# Side-chain swaps in a minibinder for a DUF6978 family protein

The target is a DUF6978 family protein from *Dialister invisus*, possibly a single domain of it.

Target sequence: MRRQFQEPTDKEASNLIAEQKRLITTTPKLSKAGGTCKLDAIGVFTNSPFYIDIHQGSYSLEKITLQERVRQTFPLLRLDLDPGRPHSNPDGQKIEGNRLHIYKMNYGHTWAYPLDHEKVREINSNVNLAQILNISDAYQQLELFLQFCKFTELNLIRPQKTDITQSLF

Starting binder: MPERFLSVVEVESYEEAGRIVREFSRSADFPARVEIAPSEDGDELTLNLFALDPDPEDHDEEKVWRRLIEVAERVLSQ

Predicted complex (target, then binder):
């Protein structure tokens, strides 16, 4: 893939956020404290590459970051489930705890909003992202985030105990 | 030590990764860790960026991320 460090314009980012996507990777390996997982995806209309990053906290698997990224490093949407950590927006407003960062040109992912905010609903009014707070299973959290990011044809395959045992051979 | 995952940069080799990590470490004004990780497919390497013991306000995340991108762009364009 060609390296691309050109920052998306707000128009480009808006179009990429709105595009339907399809997972290429369907077998995420979650459940590692401090672990990071990457899923490959593709835009259904443009065939643009998308990436989903999942990071689970070192001391608490309840701390999770879910991120949709394009062009090597530009997060379009980043969900932080971390109620003990406030965030300061570029205008100085403090956002408590769980939040969605939404890309803005020249600001990267520094603008964040509570999960019940109008800006979050404007991304996808058909998915109530705040419901993720009622989910404790990381695979179910990932599925809701992917639905929110407009992924279609979700067929995430969880590891089973027998699959884990096979990896020991 | 608490860490916050910030972002990813994809690279093509461990040599590129090492050059970026060295240059980033030289210029970083804050505690950060860069992890070099191969993908599950084995054909890609990523630099995973973490803030170490991050400020609870986390108002410097953009500076950390932008520094990594600037270093990566400079190193990889040479």
């Amino acid at each position: 893939m060609r390296r691309q460090f050109q920052e998306p314009t707000d128009k480009e980012a808006s179009n990429l956020i709105a595009e339907q996507k399809r997972l290429i990777t369907t077998t995420p390996k979650l459940s590692k404290a401090g672990g990071t997982c990457k899923l490959d995806a593709i835009g259904v209309f443009t065939n643009s590459p998308f990436y989903i990053d999942i990071h689970q906290g070192s001391y608490s698997l309840e701390k999770i970051t879910l991120q949709e990224r394009v062009r090597q490093t530009f997060p379009l949407l980043r969900l932080d489930l971390d109620p003990g950590r406030p965030h300061s927006n570029p205008d100085g407003q403090k956002i408590e705890g769980n939040r969605l960062h939404i890309y803005k040109m020249n600001y990267g992912h520094t603008w964040a909003y509570p999960l019940d905010h109008e800006k979050v609903r404007e991304i996808n009014s058909n998915v109530n992202l705040a419901q993720i707070l009622n989910i404790s299973d990381a695979y179910q959290q990932l599925e809701l985030f992917l639905q929110f990011c407009k992924f279609t044809e979700l067929n995430l395959i969880r590891p089973q105990k027998t699959d884990i045992t096979q990896s020991l051979f | 030590m608490p860490e916050r995952f910030l972002s990813v940069v994809e690279v093509e080799s461990y040599e590129e990764a090492g050059r970026i990590v060295r240059e980033f470490s030289r210029s970083a004004d804050f505690p950060a860790r860069v992890e070099i990780a191969p993908s599950e497919d084995g054909d890609e390497l990523t630099l995973n960026l973490f803030a170490l013991d991050p400020d609870p306000e986390d108002h410097d995340e953009e500076k950390v991320w932008r520094r990594l991108i600037e270093v990566a762009e400079r190193v990889l364009s040479q």

All structures and binding effects here are computed predictions, not measurements.

## Step 1

Which way does predicted binding move with E57D and E62R?

It stays about flat, so the start remains the running best. The binder's shortened loop residue 57 keeps its salt bridge to target Lys94 and adds a hydrogen bond to Ser88. In helix 2, Arg62 trades contact with target Thr110 for Tyr107 and the Asn106 backbone. Small losses elsewhere may offset these gains.

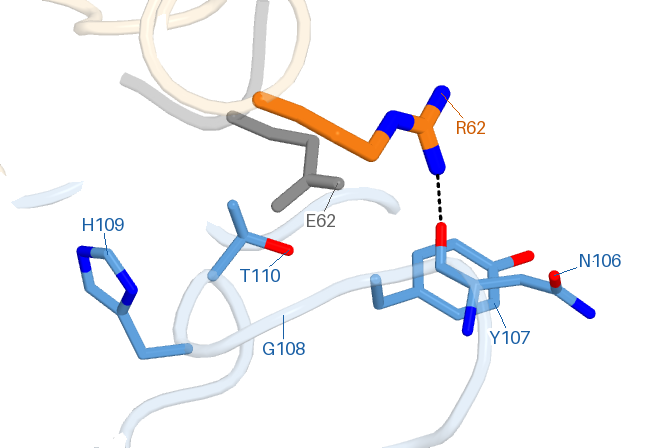
E62R beside target Asn106, Tyr107 and Thr110, with the old side chain gray, the new one orange and target residues blue. Each close-up shows one of several predicted models, with close polar atoms joined by dashes; the discussion ignores those that don't recur across predictions.

## Step 2

Do E10Y and E61Y compromise predicted recognition of the target?

Yes, and both are dropped. Binder Glu10, in strand 1, pairs with target Lys38 and Arg69, while Glu61, in helix 2, pairs with Arg78. The variant cannot be placed reliably, plausibly because neutral tyrosines cannot form these salt bridges.

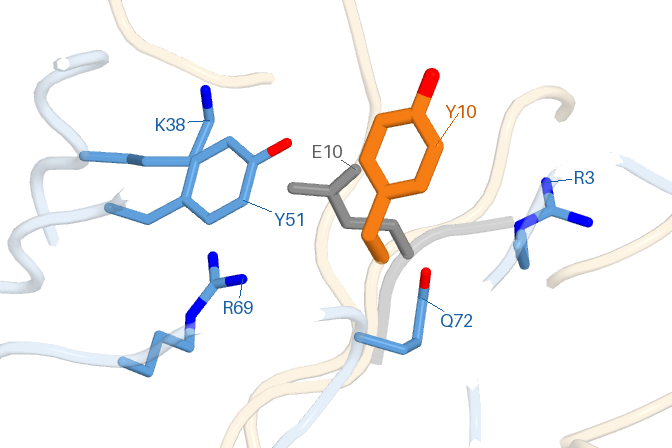
E10Y near target Lys38, Tyr51, Arg69 and Gln72.

## Step 3

Would you expect E16W and E35L to improve, impair or maintain binding?

They likely impair it, and neither is kept. Binder Glu16, in helix 1, forms a salt bridge with target Arg3, whereas Glu35, in strand 2, only grazes Thr36. The new binding mode is uncertain, but the lost charge pair is the more obvious suspect.

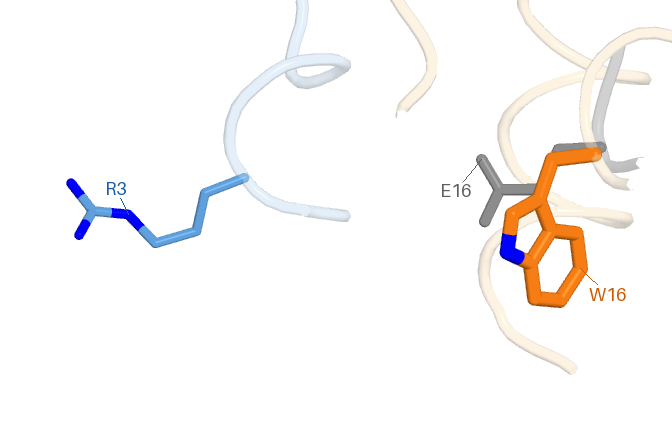
E16W near target Arg3.

## Step 4

In which direction do F5E and V9R send predicted binding?

Sharply downward; the running best stands. In binder strand 1, Phe5 rests on target Thr36, Asp53, His55 and Thr65, and Val9 touches the target's own Phe5. No dependable pose emerges. Both swaps put charges into close-packed spots, where shedding water is probably costly.

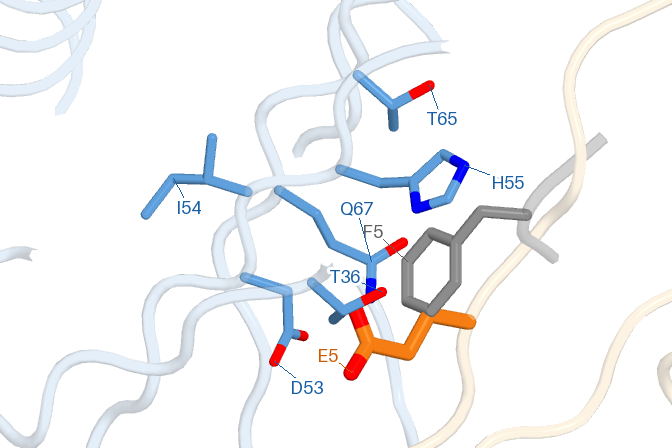
F5E overlaid on the earlier pose, near target Thr36, Asp53, His55 and Thr65.

## Step 5

Is recognition predicted to suffer with E10A, E40L, E57D and R66H?

Yes, and the set is discarded. The binder loses the acid facing target Lys38 and Arg69, and the helix 2 arginine paired with Glu7. Its loop residue Glu40 only brushes target Lys29, and E57D was tolerated earlier. With the placement unresolved, blame is uncertain, though position 10 is implicated again.

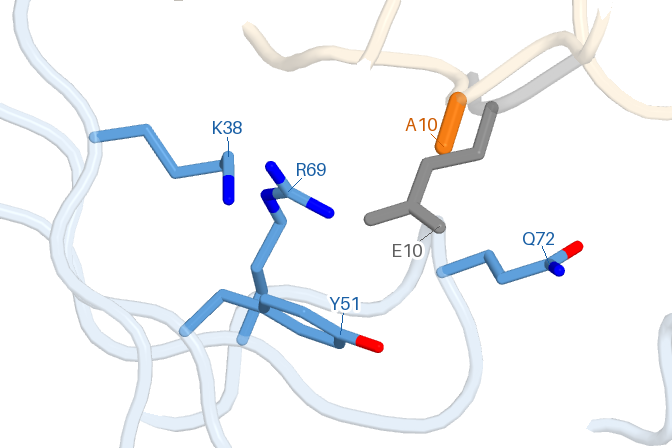
E10A near target Lys38, Arg69 and Gln72.

## Step 6

Are E10G and F50H likely to strengthen, weaken or preserve binding?

They likely weaken it greatly and are rejected, with no trustworthy pose to inspect. Glycine removes the binder's salt bridges at position 10 and may loosen strand 1. In strand 3, a smaller, more polar ring replaces the phenylalanine lying against target His55.

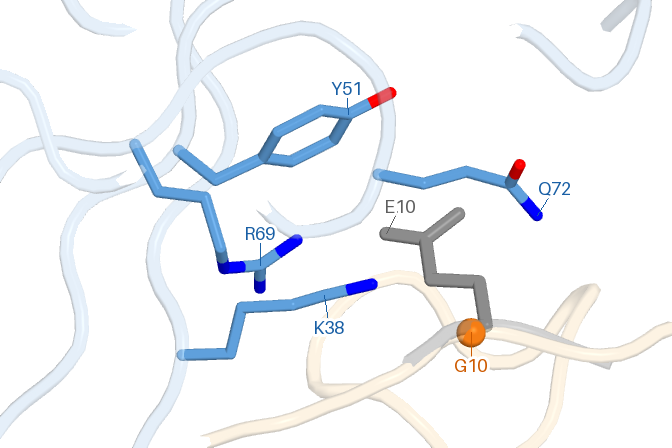
E10G overlaid on the earlier pose, near target Lys38, Arg69 and Gln72.

## Step 7

Where does predicted binding go with V64I and R66D, both in helix 2?

Essentially nowhere, so the start still leads. Binder position 64 makes no lasting target contact with either side chain. Asp66 gives up the salt bridge to target Glu7 without replacing it, suggesting that this pair contributes little.

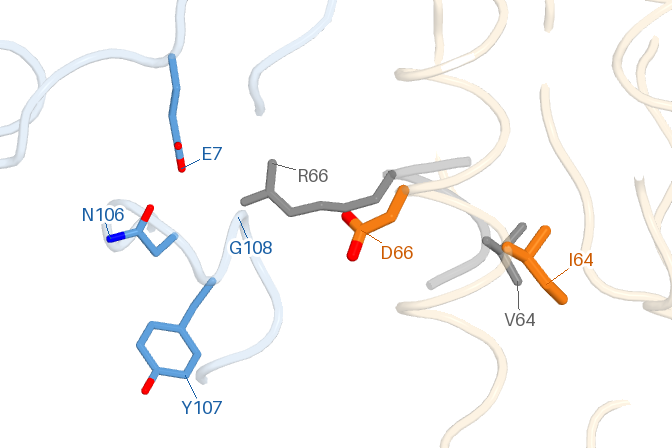
R66D and V64I with target Glu7, Asn106, Tyr107 and Gly108.

## Step 8

Do E10D and E57A harm predicted recognition?

No, it improves, and this becomes the running best. Binder Asp10 retains the salt bridges to target Lys38 and Arg69 and the backbone hydrogen bond to Gln72, and now also nestles against Gln72. Ala57 abandons target Lys94, so that pairing looks dispensable. The shorter acid may fit more snugly, although neither swap is tested alone.

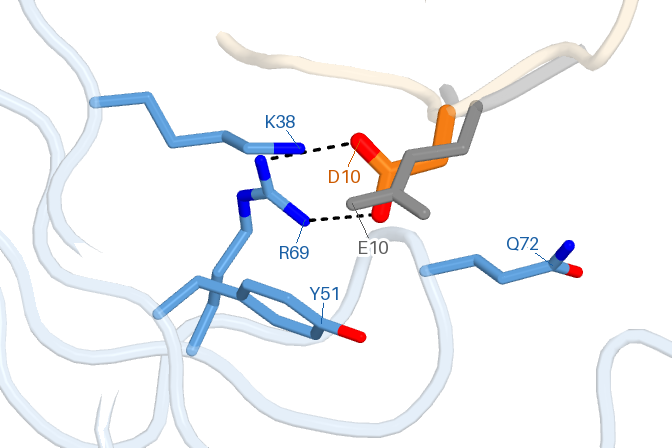
E10D among target Lys38, Tyr51, Arg69 and Gln72.

## Step 9

What is your estimate for L6F and F50V: better, worse or unchanged binding?

Likely worse, so neither carries forward. In binder strand 1, Phe6 reaches target Gln67, Pro75 and His109 but loses leucine's backbone hydrogen bond to Arg78. Val50 no longer reaches target His55. Binder Phe5 and Val8 also lose packing, suggesting that the strand shifts out of its preferred seat.

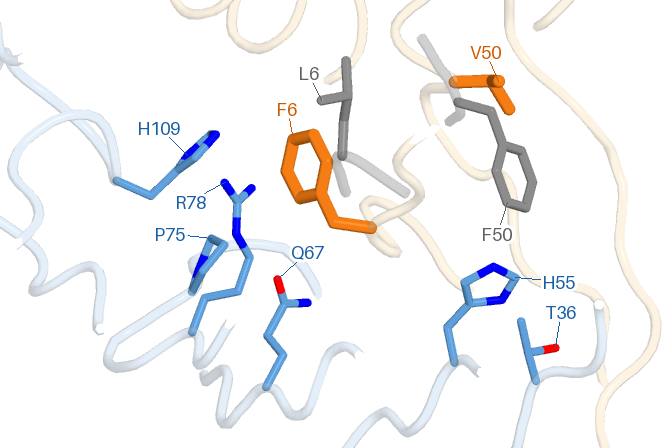
L6F and F50V with target His55, Gln67, Pro75, Arg78 and His109.

## Step 10

Which way do F5M, L6A, S7A and V11I move predicted binding?

Steeply down, and all are dropped. Within binder strand 1, Ser7 and Val11 have only glancing target contacts, while Phe5 and Leu6 hydrogen-bond to target Arg78 through their backbones. The variant's position is unclear, but flexible methionine may poorly replace the flat ring on target His55 and Thr65.

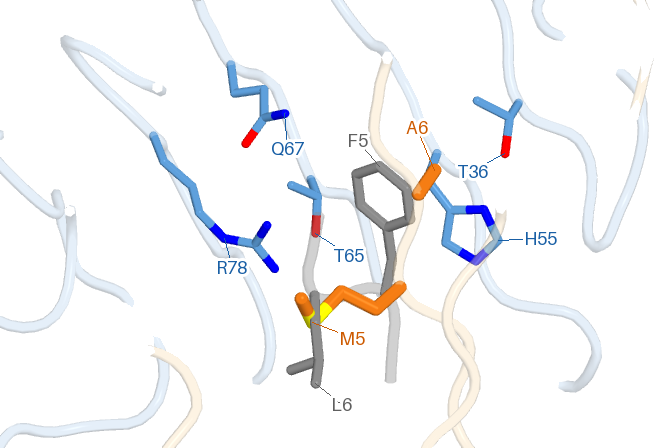
F5M and L6A overlaid on the earlier pose, near target His55, Thr65 and Arg78.

## Step 11

Would L6Q, V8Y, D10Y and E62M be expected to compromise recognition?

Yes, severely; the step 8 design stays ahead. Binder Leu6 becomes polar, Asp10 loses its charge, and a bulky ring replaces Val8 against target Asp53 and Arg69. Glu62, beside target Thr110, changes too. No convincing pose results, so crowding and lost salt bridges are only plausible explanations.

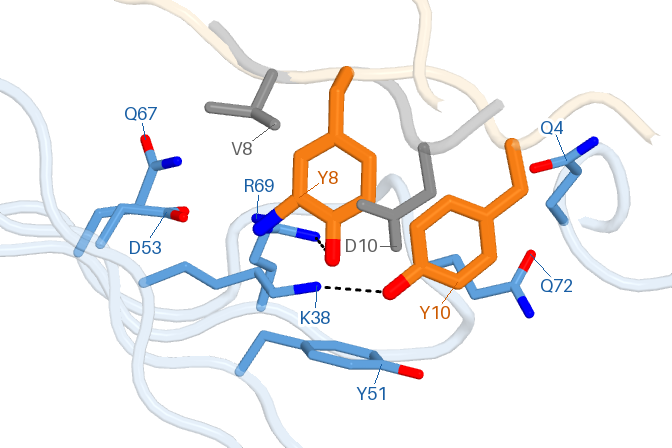
D10Y and V8Y near target Lys38, Asp53, Arg69 and Gln72.

## Step 12

Should R4D, F5D, E12D and F50Y improve, impair or maintain modelled binding?

They likely impair it heavily, and none survives. Binder Arg4 sits near target Arg85 and Arg99, where an acid might seem welcome. However, Phe5 also loses its ring, Phe50 gains a hydroxyl by target His55, and the loop acid paired with target Arg3 shortens. The pose is unreliable, and R4D's own effect remains unknown.

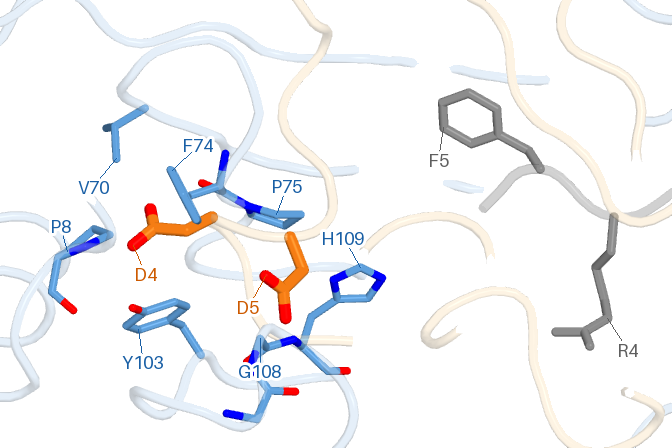
F5D and R4D overlaid on the earlier pose, with target Phe74, Pro75, Tyr107 and His109.

## Step 13

How does predicted binding shift with D53E and R66Y?

Hardly at all, leaving the running best unchanged. The binder's loop residue 53 skims target Arg85 either way. Arg66 only grazes target Asn106 and Tyr107, whereas Tyr66 lies against that loop and hydrogen-bonds to its backbone and to Glu7. The contacts do not explain why no benefit follows.

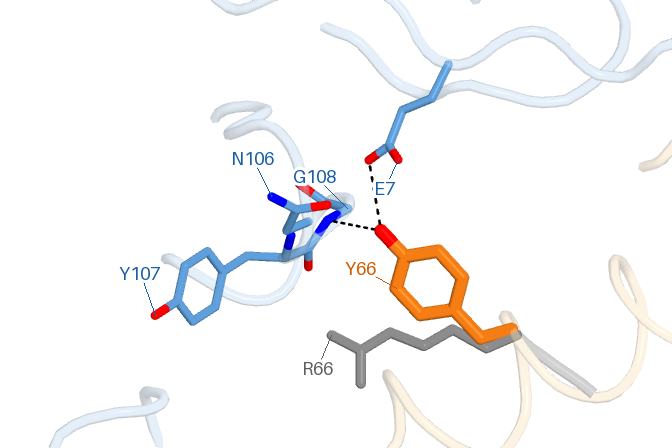
R66Y with target Glu7, Asn106, Tyr107 and Gly108.

## Step 14

Do E62G and R66D weaken predicted recognition?

Yes, and both are set aside. Binder Gly62 keeps little of glutamate's contact with target Thr110, and Asp66 falls away from the target. Since R66D was tolerated in step 7, suspicion rests on glycine, which may also destabilize helix 2.

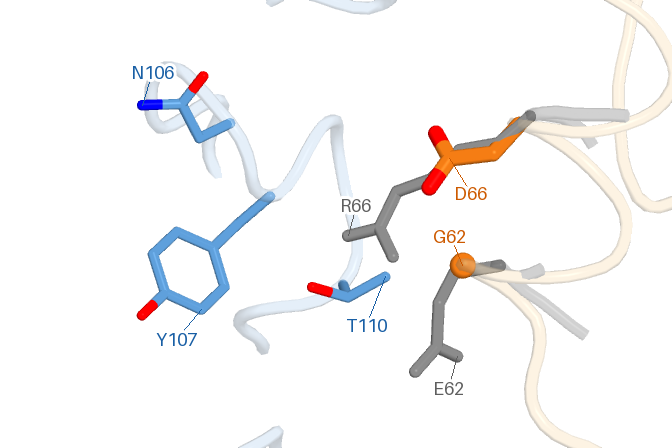
E62G and R66D near target Asn106, Tyr107 and Thr110.

## Step 15

Would you estimate that I69V and L76I help, hurt or maintain binding?

They likely help, and both join the running best. These helix 2 residues keep their target partners: Phe5 and Thr73 for binder position 69, Arg3 and Phe5 for position 76. Binder Val9 gains contact with target Thr73. Subtly reshaping this hydrophobic face may let it settle more closely.

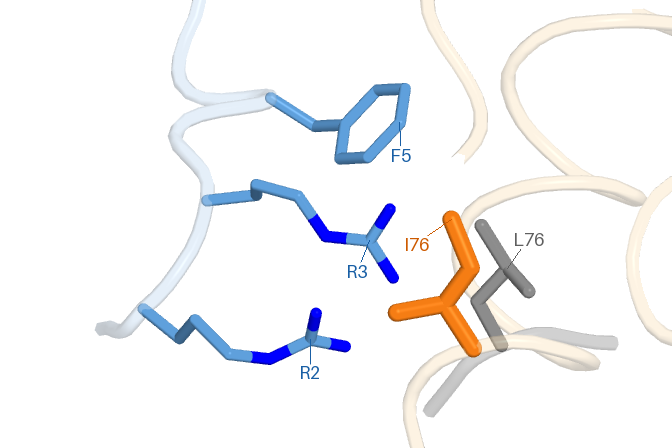
L76I beside target Arg2, Arg3 and Phe5.

## Step 16

In which direction does predicted binding move with G18A, V64L, R67K and E73D?

Upward, and all are kept. Only binder position 73 steadily touches the target, meeting its Phe5 before and after. Elsewhere, binder Arg66 gains a hydrogen bond to the target's Asn106 backbone, while Val9 and Trp65 lose contact with Thr73. These changes offer no clear explanation; Ala18 and Leu64 may stabilize the binder's helices.

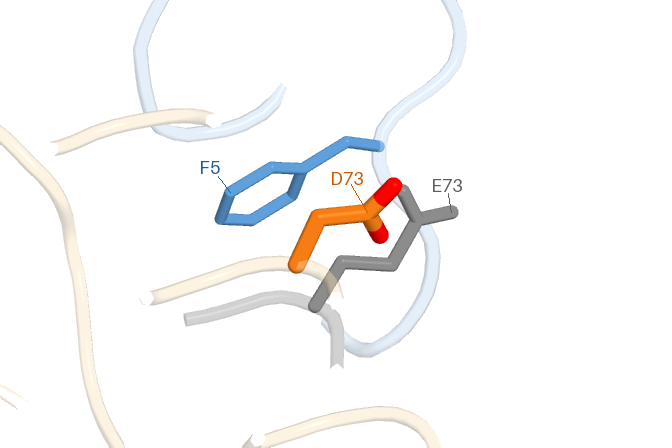
E73D beside target Phe5.

## What this target wants

The overall best carries E10D, G18A, E57A, V64L, R67K, I69V, E73D and L76I. Its predicted binding is far better than the start's, with a confidently modelled interface.

Final binder: MPERFLSVVDVESYEEAARIVREFSRSADFPARVEIAPSEDGDELTLNLFALDPDPADHDEEKLWRKLVEVADRVISQ

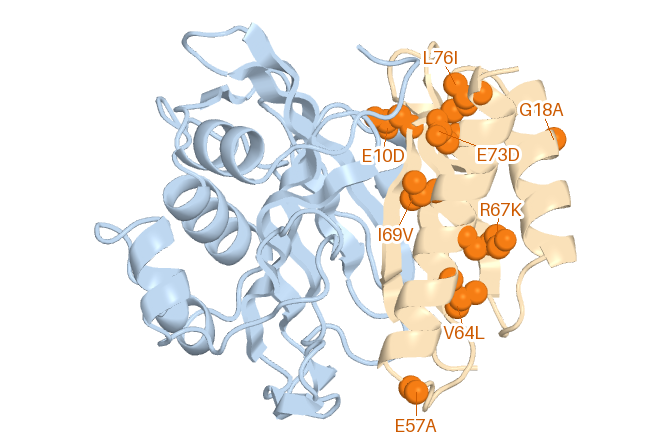
The final complex, with the target pale blue, the binder pale orange and side chains that differ from the start as orange spheres.

The predictions favor a binder whose first strand hydrogen-bonds through its backbone to target Arg78, Thr73 and Gln72. That strand carries phenylalanine at 5, leucine at 6, compact valines at 8 and 9, and an acid at 10 facing target Lys38 and Arg69. They also favor keeping binder Phe50 against target His55, acids at 12 and 16 near target Arg3, and modest hydrophobic side chains at 69, 72 and 76 around target Phe5. Binder positions 57 and 66 appear more forgiving.

Although the swaps all come in groups, the predictions argue against replacing binder Phe5 or Phe50, neutralizing position 10, crowding strand 1 with larger rings, or putting glycine at 62.